A nanobody against an actinomycete YlxR domain-containing protein

The binder covered two helical stretches of the target and the loop leading into the second, a surface of hydrophobic side chains mixed with charged and polar groups. Nothing was assayed: all structures and effects on binding were computed.

Target: MRTCLGCRERDSRSDLVRLVAIGPATVVVDERRSAPGRGGWLHPRQTCLELALRRGAVARALRLQPPVDTSAVVSRMAELVGAQHRPAGSER

Starting nanobody: QVQLVESGGGLVRTGGSLRLSCAASGSTSRPLFMKWYRQAPGLQREWIATIWNNGIVNYASSVEGRFTGSRENEETVYLYLNNLEPEDTAVYYCEVLTNGYHEPYWGQGTQVTVSS

Here is the predicted structure of the unmutated complex.
């Protein structure tokens, strides 16, 4: 079980996306969930991503100094969000 | 600082089409995603579409099939409004979130008016 950086709810690791740093200011998705070191966890949902980004939760969880480049995370999340079934009107 | 300029609004007849544009200018990191909203008089602001940094677009069900979002480049997006109806009359706003953590940037909006 891990806590989502966006909504702060706990969920299974298999339902969350793991984020890791690949340098002092760059964050990527850890696709295999196997990278060593500190990780952040996030639901593959636009609202959770936005909450985490606005609050600075990604930088804080990974102990990075802002500003942090999250563009690769955002690009990957767009793919993951688009691949999921969503009922009409359920998310923004 | 990022500055947003929405443009392309105007007066059109029912069934008409418009292209709105939103240009983000200023020295900043690349936009993470750009969103379109609209607000009719006396109503709450309504989310319309999200255009992600890789060009994927998500739409509200109220406009899916009639509106098309696209990204021209990292700083400029379009919203194509087709088959417009009087109920689409509103001020259309663009919102941008960039790298770093901060409140989103908003523009002044562009008026769309659809007549019978």
């Amino acid at each position: 079980m891990r806590t989502c950086l966006g909504c702060r709810e706990r969920d299974s690791r298999s339902d969350l996306v793991r984020l890791v740093a690949i340098g002092p200011a760059t964050v990527v998705v850890d696709e295999r969930r196997s990278a060593p070191g500190r990780g952040g966890w996030l639901h593959p949902r636009q609202t959770c991503l936005e909450l985490a980004l606005r609050r600075g939760a990604v930088a804080r969880a990974l102990r990075l100094q802002p500003p942090v480049d999250t563009s690769a995370v955002v690009s990957r999340m767009a793919e993951l969000v688009g691949a999921q079934h969503r009922p009409a009107g359920s998310e923004r | 600082q990022v500055q947003l300029v929405e443009s392309g609004g105007g007066l059109v007849r029912t069934g008409g089409s418009l292209r709105l544009s939103c240009a983000a200018s200023g020295s900043t990191s690349r936009p993470l995603f750009m969103k379109w909203y609209r607000q009719a008089p006396g109503l709450q602001r309504e989310w319309i579409a999200t255009i992600w940094n890789n060009g994927i677009v998500n739409y509200a069900s109220s406009v899916e099939g009639r509106f098309t979002g696209s990204r021209e480049n990292e700083e400029t997006v379009y919203l194509y409004l087709n088959n417009l109806e009087p109920e689409d009359t509103a001020v259309y706003y663009c919102e941008v979130l960039t790298n770093g953590y901060h409140e989103p940037y908003w523009g002044q909006g562009t008026q769309v008016t659809v007549s019978s």

Residues are numbered sequentially along each chain, not by an antibody scheme. Each round introduced mutations into the binder's parent sequence, the best design up to that point.

1. Thr98Val changed a CDR3 residue with no stable target contact. Carrying it, the nanobody was predicted to be a stronger binder, and it became the parent sequence. Valine made no stable contact either, and binder Trp52 and Asn99 each lost an interaction, so the contacts did not explain the gain.

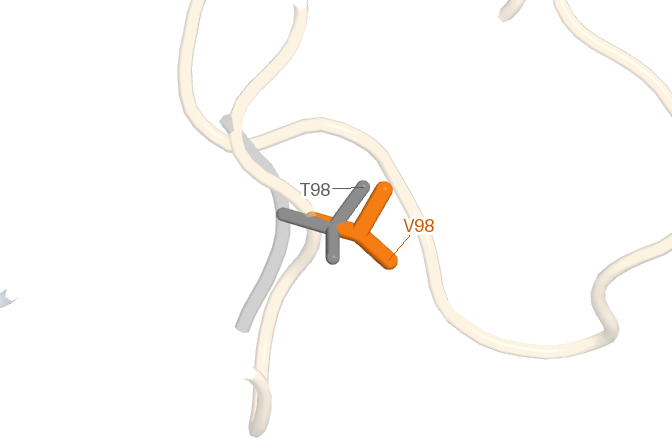
Thr98Val, with no target residue near enough to draw; close-ups show old side chains gray, new ones orange and target residues blue. Each close-up shows one of several predicted models, with close polar atoms joined by dashes; the description keeps to bonds found in a majority of the models.

2. Pro104Ser replaced a CDR3 proline lying against target Arg54. With this mutation, the complex was expected to form far more readily, and it was kept. Serine hydrogen-bonded to Arg54, while binder Phe33 gained contact with target Val74, and Trp52 with target Met77 and Val81. A hydroxyl probably suited arginine better than proline's ring did.

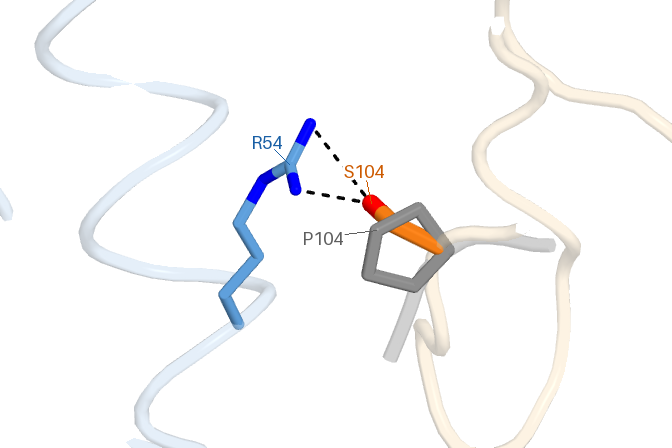
Pro104Ser beside target Arg54.

3. Val57Thr altered a CDR2 residue with no lasting hold on the target. The variant was modelled to associate about as readily as the parent sequence, which stayed unchanged. Threonine formed no lasting contact either, which probably explained the indifference.

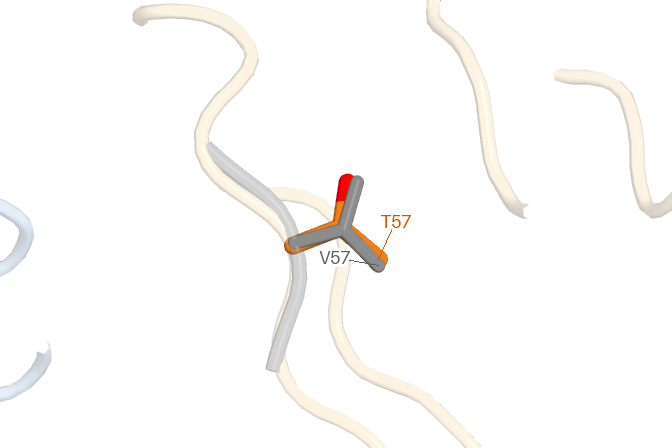
Val57Thr, with no target residue close enough to draw.

4. Phe33Gln removed a CDR1 ring that rested against target Glu50 and Val74. It was predicted to leave the nanobody much less able to bind, and was dropped. No reliable binding geometry emerged; a flexible, polar amide presumably could not replace the hydrophobic ring.

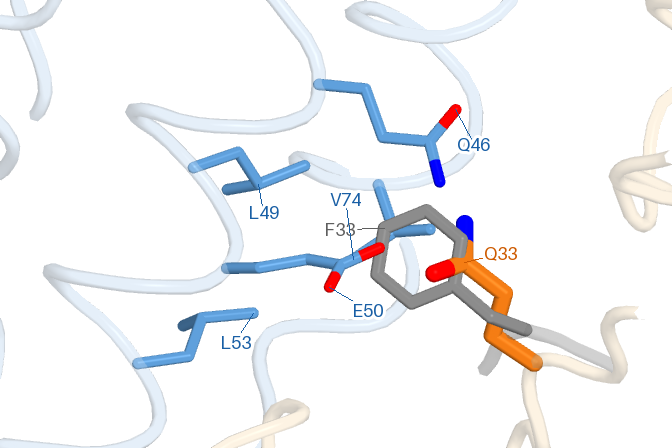
Phe33Gln laid onto the parent's pose, with target Leu49, Glu50 and Val74.

5. Lys35Arg (CDR1) came with Glu95Arg and Gly100Glu (CDR3). Lys35 had formed a salt bridge with target Glu50 near the like-charged Arg54, Glu95 a salt bridge with Arg54, and Gly100 a backbone hydrogen bond with target Val68. When these were introduced, the computed complex was far weaker, and all were discarded. Both arginines paired with Glu50, but Arg95 put positive charge beside Arg54, and Glu100 touched target Pro67 without the backbone bond. Repulsion plausibly contributed, though no mutation was tested alone.

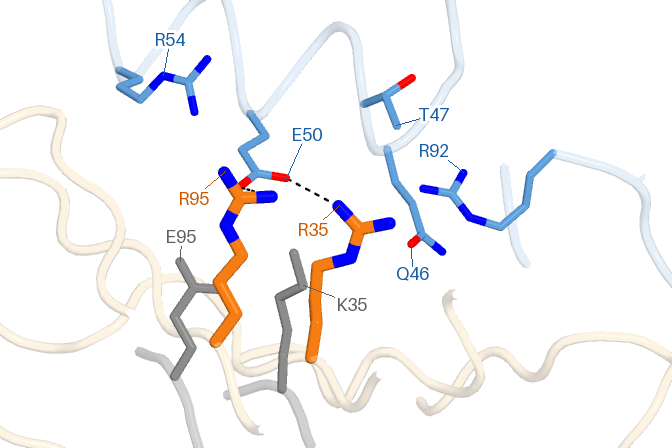
Lys35Arg and Glu95Arg near target Glu50 and Arg54.

6. Leu32Phe, Asn53Ile and His102Tyr changed one residue in each CDR. Leu32 had touched target Ser71 and Val74; Asn53 had hydrogen-bonded to target Ser71 and Ser75; His102 had met target Leu53, Val68 and Thr70, hydrogen-bonding to the last. Carrying all three, the nanobody was predicted to be a much weaker binder, and was set aside. Its placement was uncertain. Isoleucine could not supply asparagine's side-chain hydrogen bonds, but blame could not be apportioned.

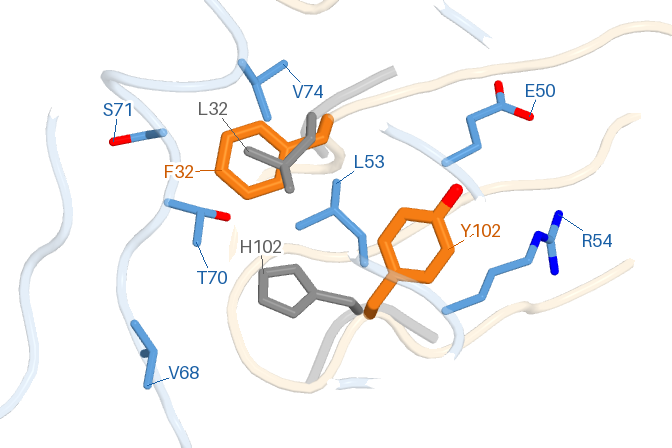
His102Tyr and Leu32Phe with target Leu53, Val68, Thr70, Ser71 and Val74.

7. Trp52Phe shrank the CDR2 ring that spanned target Gln46, Leu49, Val74, Met77, Ala78 and Val81. The complex was expected to form far less readily, so tryptophan stayed. The variant could not be placed with confidence, perhaps because phenylalanine was too small to cover this largely hydrophobic patch across both helices.

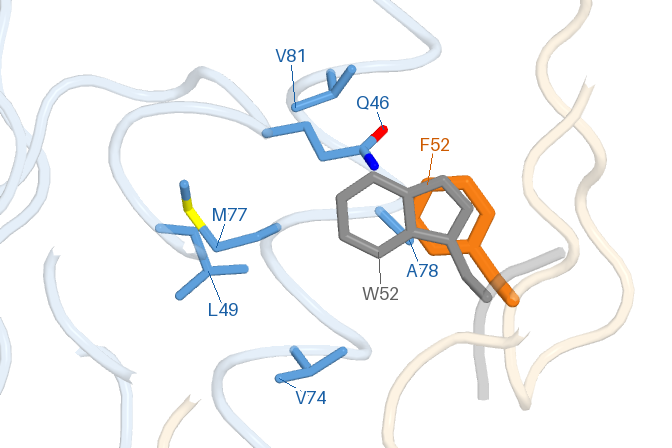
Trp52Phe laid onto the parent's pose, with target Gln46, Leu49, Val74, Met77, Ala78 and Val81.

8. Asn53Phe replaced the amide that lay against target Val74 and hydrogen-bonded to Ser75 and the Ser71 backbone. The variant was modelled to associate much less readily, and was rejected. It had no dependable pose; the bulky ring probably fitted poorly and could not replace those bonds.

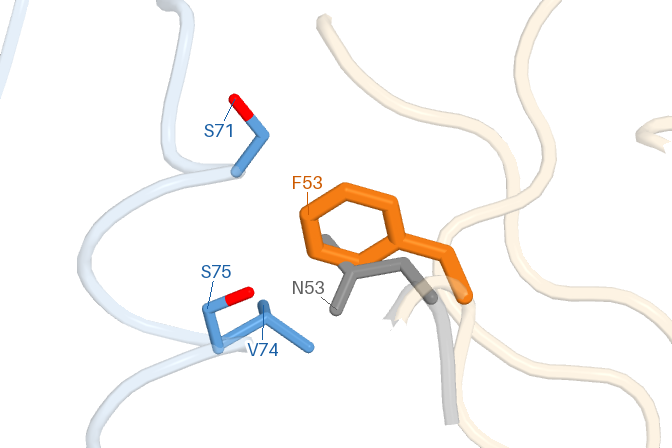
Asn53Phe with target Ser71, Val74 and Ser75.

9. Phe33Tyr added a hydroxyl to the ring touching target Glu50 and Val74. It was predicted to leave the nanobody far less able to bind, and was not kept. Tyrosine held Glu50 but lost Val74, and binder Trp52 lost target Met77 and Val81. As with glutamine, a polar group seemed ill suited here.

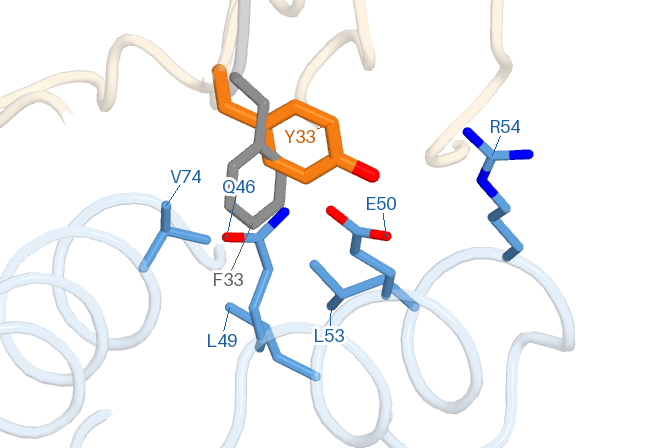
Phe33Tyr with target Leu49, Glu50, Leu53 and Val74.

10. His102Tyr, now alone, replaced the ring contacting target Leu53, Val68 and Thr70. When it was introduced, the computed complex was weaker, so histidine remained. Tyrosine kept Leu53 and the Thr70 hydrogen bond and added bonds to the Val68 and Thr70 backbone, although it no longer nestled against Val68. These contacts did not clearly explain the decline.

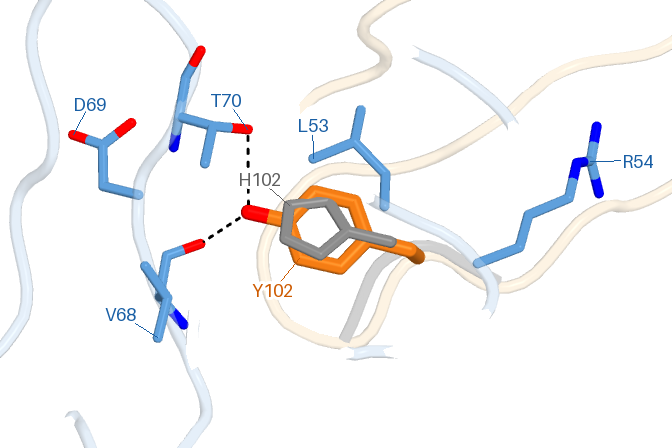
His102Tyr with target Leu53, Val68 and Thr70.

11. Leu97Phe enlarged a CDR3 side chain touching target Leu53 and Arg54. Carrying it, the nanobody was predicted to be a weaker binder, and leucine was retained. The ring traded Leu53 for target Glu50, while binder Trp52 lost target Met77 and Asn53 lost its bond to the Ser75 backbone. The extra bulk may have shifted the interface.

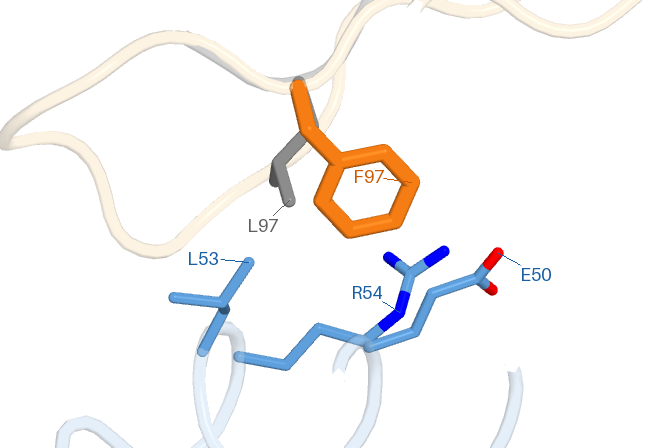
Leu97Phe with target Glu50, Leu53 and Arg54.

12. Val57Thr returned alongside Asn99Thr and Glu103Arg in CDR3. Only Asn99 had engaged the target steadily, hydrogen-bonding to Asp69 and Thr70. With these mutations, the complex was expected to form more readily, and all three entered the parent sequence. Thr99 bonded to Thr70 and to the backbone of target Val68 and Thr70; Thr57 and Arg103 made no stable contact. Since Val57Thr alone had been neutral, the CDR3 pair probably mattered, though neither was isolated.

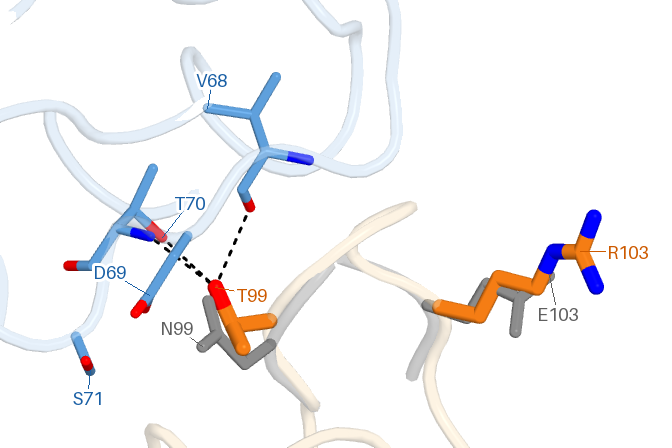
Asn99Thr and Glu103Arg near target Val68, Asp69 and Thr70.

13. Arg30Lys in CDR1 accompanied the reversions Thr99Asn and Arg103Glu. Arg30 had formed a salt bridge with target Asp69 and a hydrogen bond with Ser71; Thr99 had held target Val68 and Thr70, and Arg103 nothing steadily. The variant was modelled to associate less readily, and was dropped. Lys30 and Glu103 had no stable partner, while Asn99 bonded to Asp69 and the Thr70 backbone. Lysine's shorter reach, the reversions, or both could have been responsible.

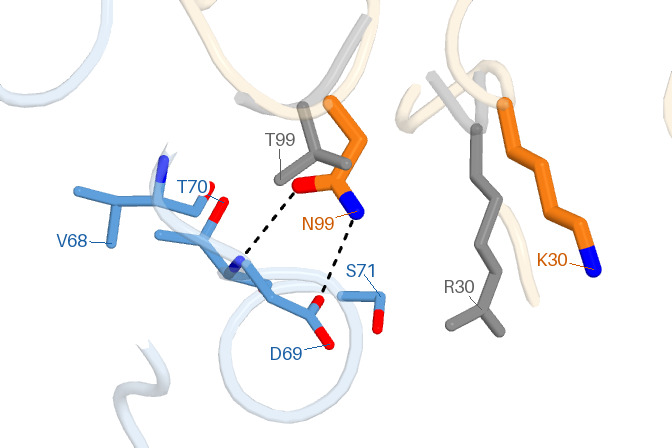
Thr99Asn and Arg30Lys with target Val68, Asp69, Thr70 and Ser71.

14. Leu32Phe and Asn53Gln changed the residues meeting target Ser71, Val74 and Ser75, while Tyr101Asn removed a CDR3 ring lying against target Pro66 and Pro67. Together they were predicted to leave the nanobody much less able to bind, and were discarded. No trustworthy pose was found. Crowding near Val74 and lost proline contacts were possible causes that could not be separated.

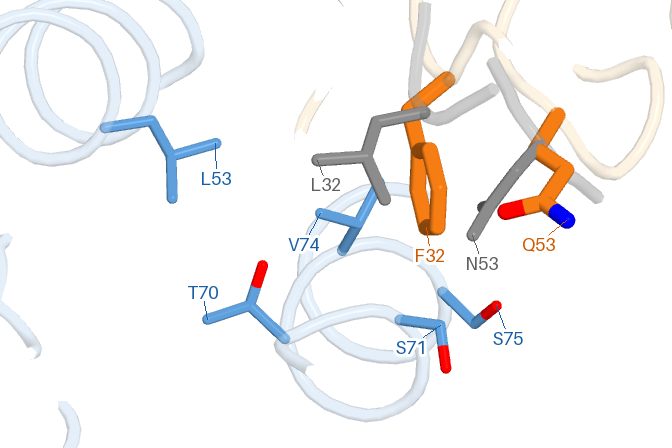
Leu32Phe and Asn53Gln with target Ser71, Val74 and Ser75.

15. Leu32Tyr replaced the leucine against target Ser71 and Val74. When it was introduced, the computed complex was far weaker, so leucine stayed. Tyrosine touched target Leu53, Thr70 and Val74 and hydrogen-bonded to Thr70, but binder Arg30 lost its Asp69 salt bridge and Phe33 lost target Leu49 and Val74. The ring probably displaced its neighbors, as phenylalanine may also have done.

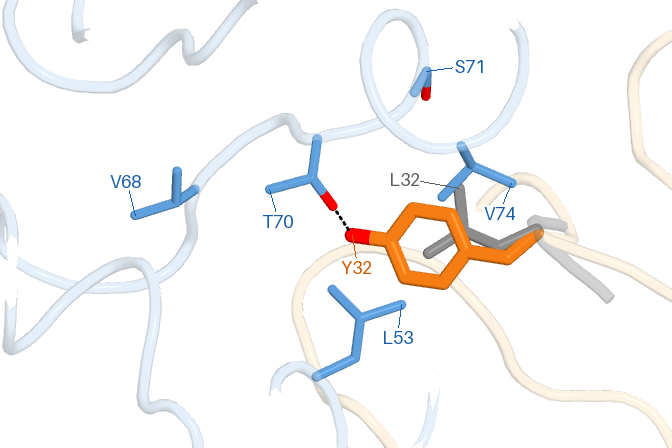
Leu32Tyr with target Leu53, Thr70, Ser71 and Val74.

16. Leu97Ser shortened the side chain resting against target Arg54. Carrying it, the nanobody was predicted to be a much weaker binder, and was rejected. Its position on the target was unresolved. With phenylalanine also unfavorable, this site apparently needed a medium-sized hydrophobic residue.

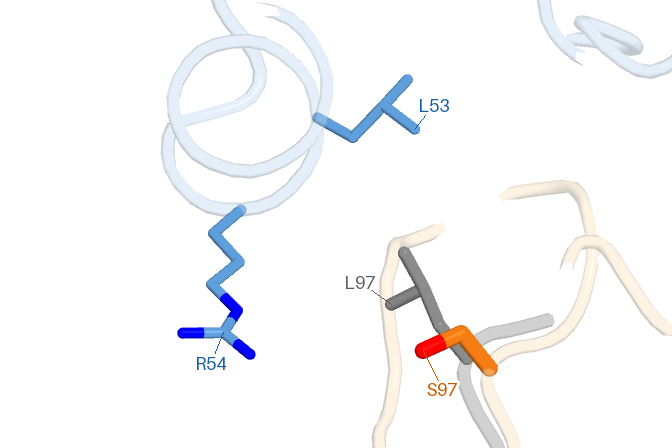
Leu97Ser with target Leu53 and Arg54.

The best design came from round 12 and carried Val57Thr, Thr98Val, Asn99Thr, Glu103Arg and Pro104Ser. Its interface was confidently modelled, and it was predicted to bind far better than the starting nanobody.

Final nanobody: QVQLVESGGGLVRTGGSLRLSCAASGSTSRPLFMKWYRQAPGLQREWIATIWNNGITNYASSVEGRFTGSRENEETVYLYLNNLEPEDTAVYYCEVLVTGYHRSYWGQGTQVTVSS

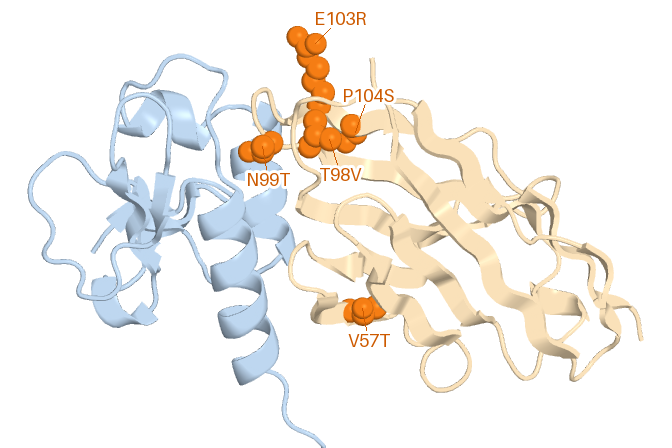
The final complex, with the target pale blue, the binder pale orange and side chains that differ from the start as orange spheres.

The predictions favored a hydrophobic center around target Val74, covered by binder Leu32, Phe33 and the broad ring of Trp52, with the compact amide of Asn53 bonding to target Ser71 and Ser75. Target Arg54 was best served by a hydroxyl at binder position 104 and leucine at 97, alongside the Glu95 salt bridge. Binder Lys35 and Arg30 paired with target Glu50 and Asp69, and Thr99, Gly100, Tyr101 and His102 held the target's loop, although only His102 among these was tested alone. The predictions argued against larger rings at binder positions 32, 53, 97 and 102, polar groups at 33, smaller side chains at 52 and 97 and, more tentatively, added positive charge beside target Arg54.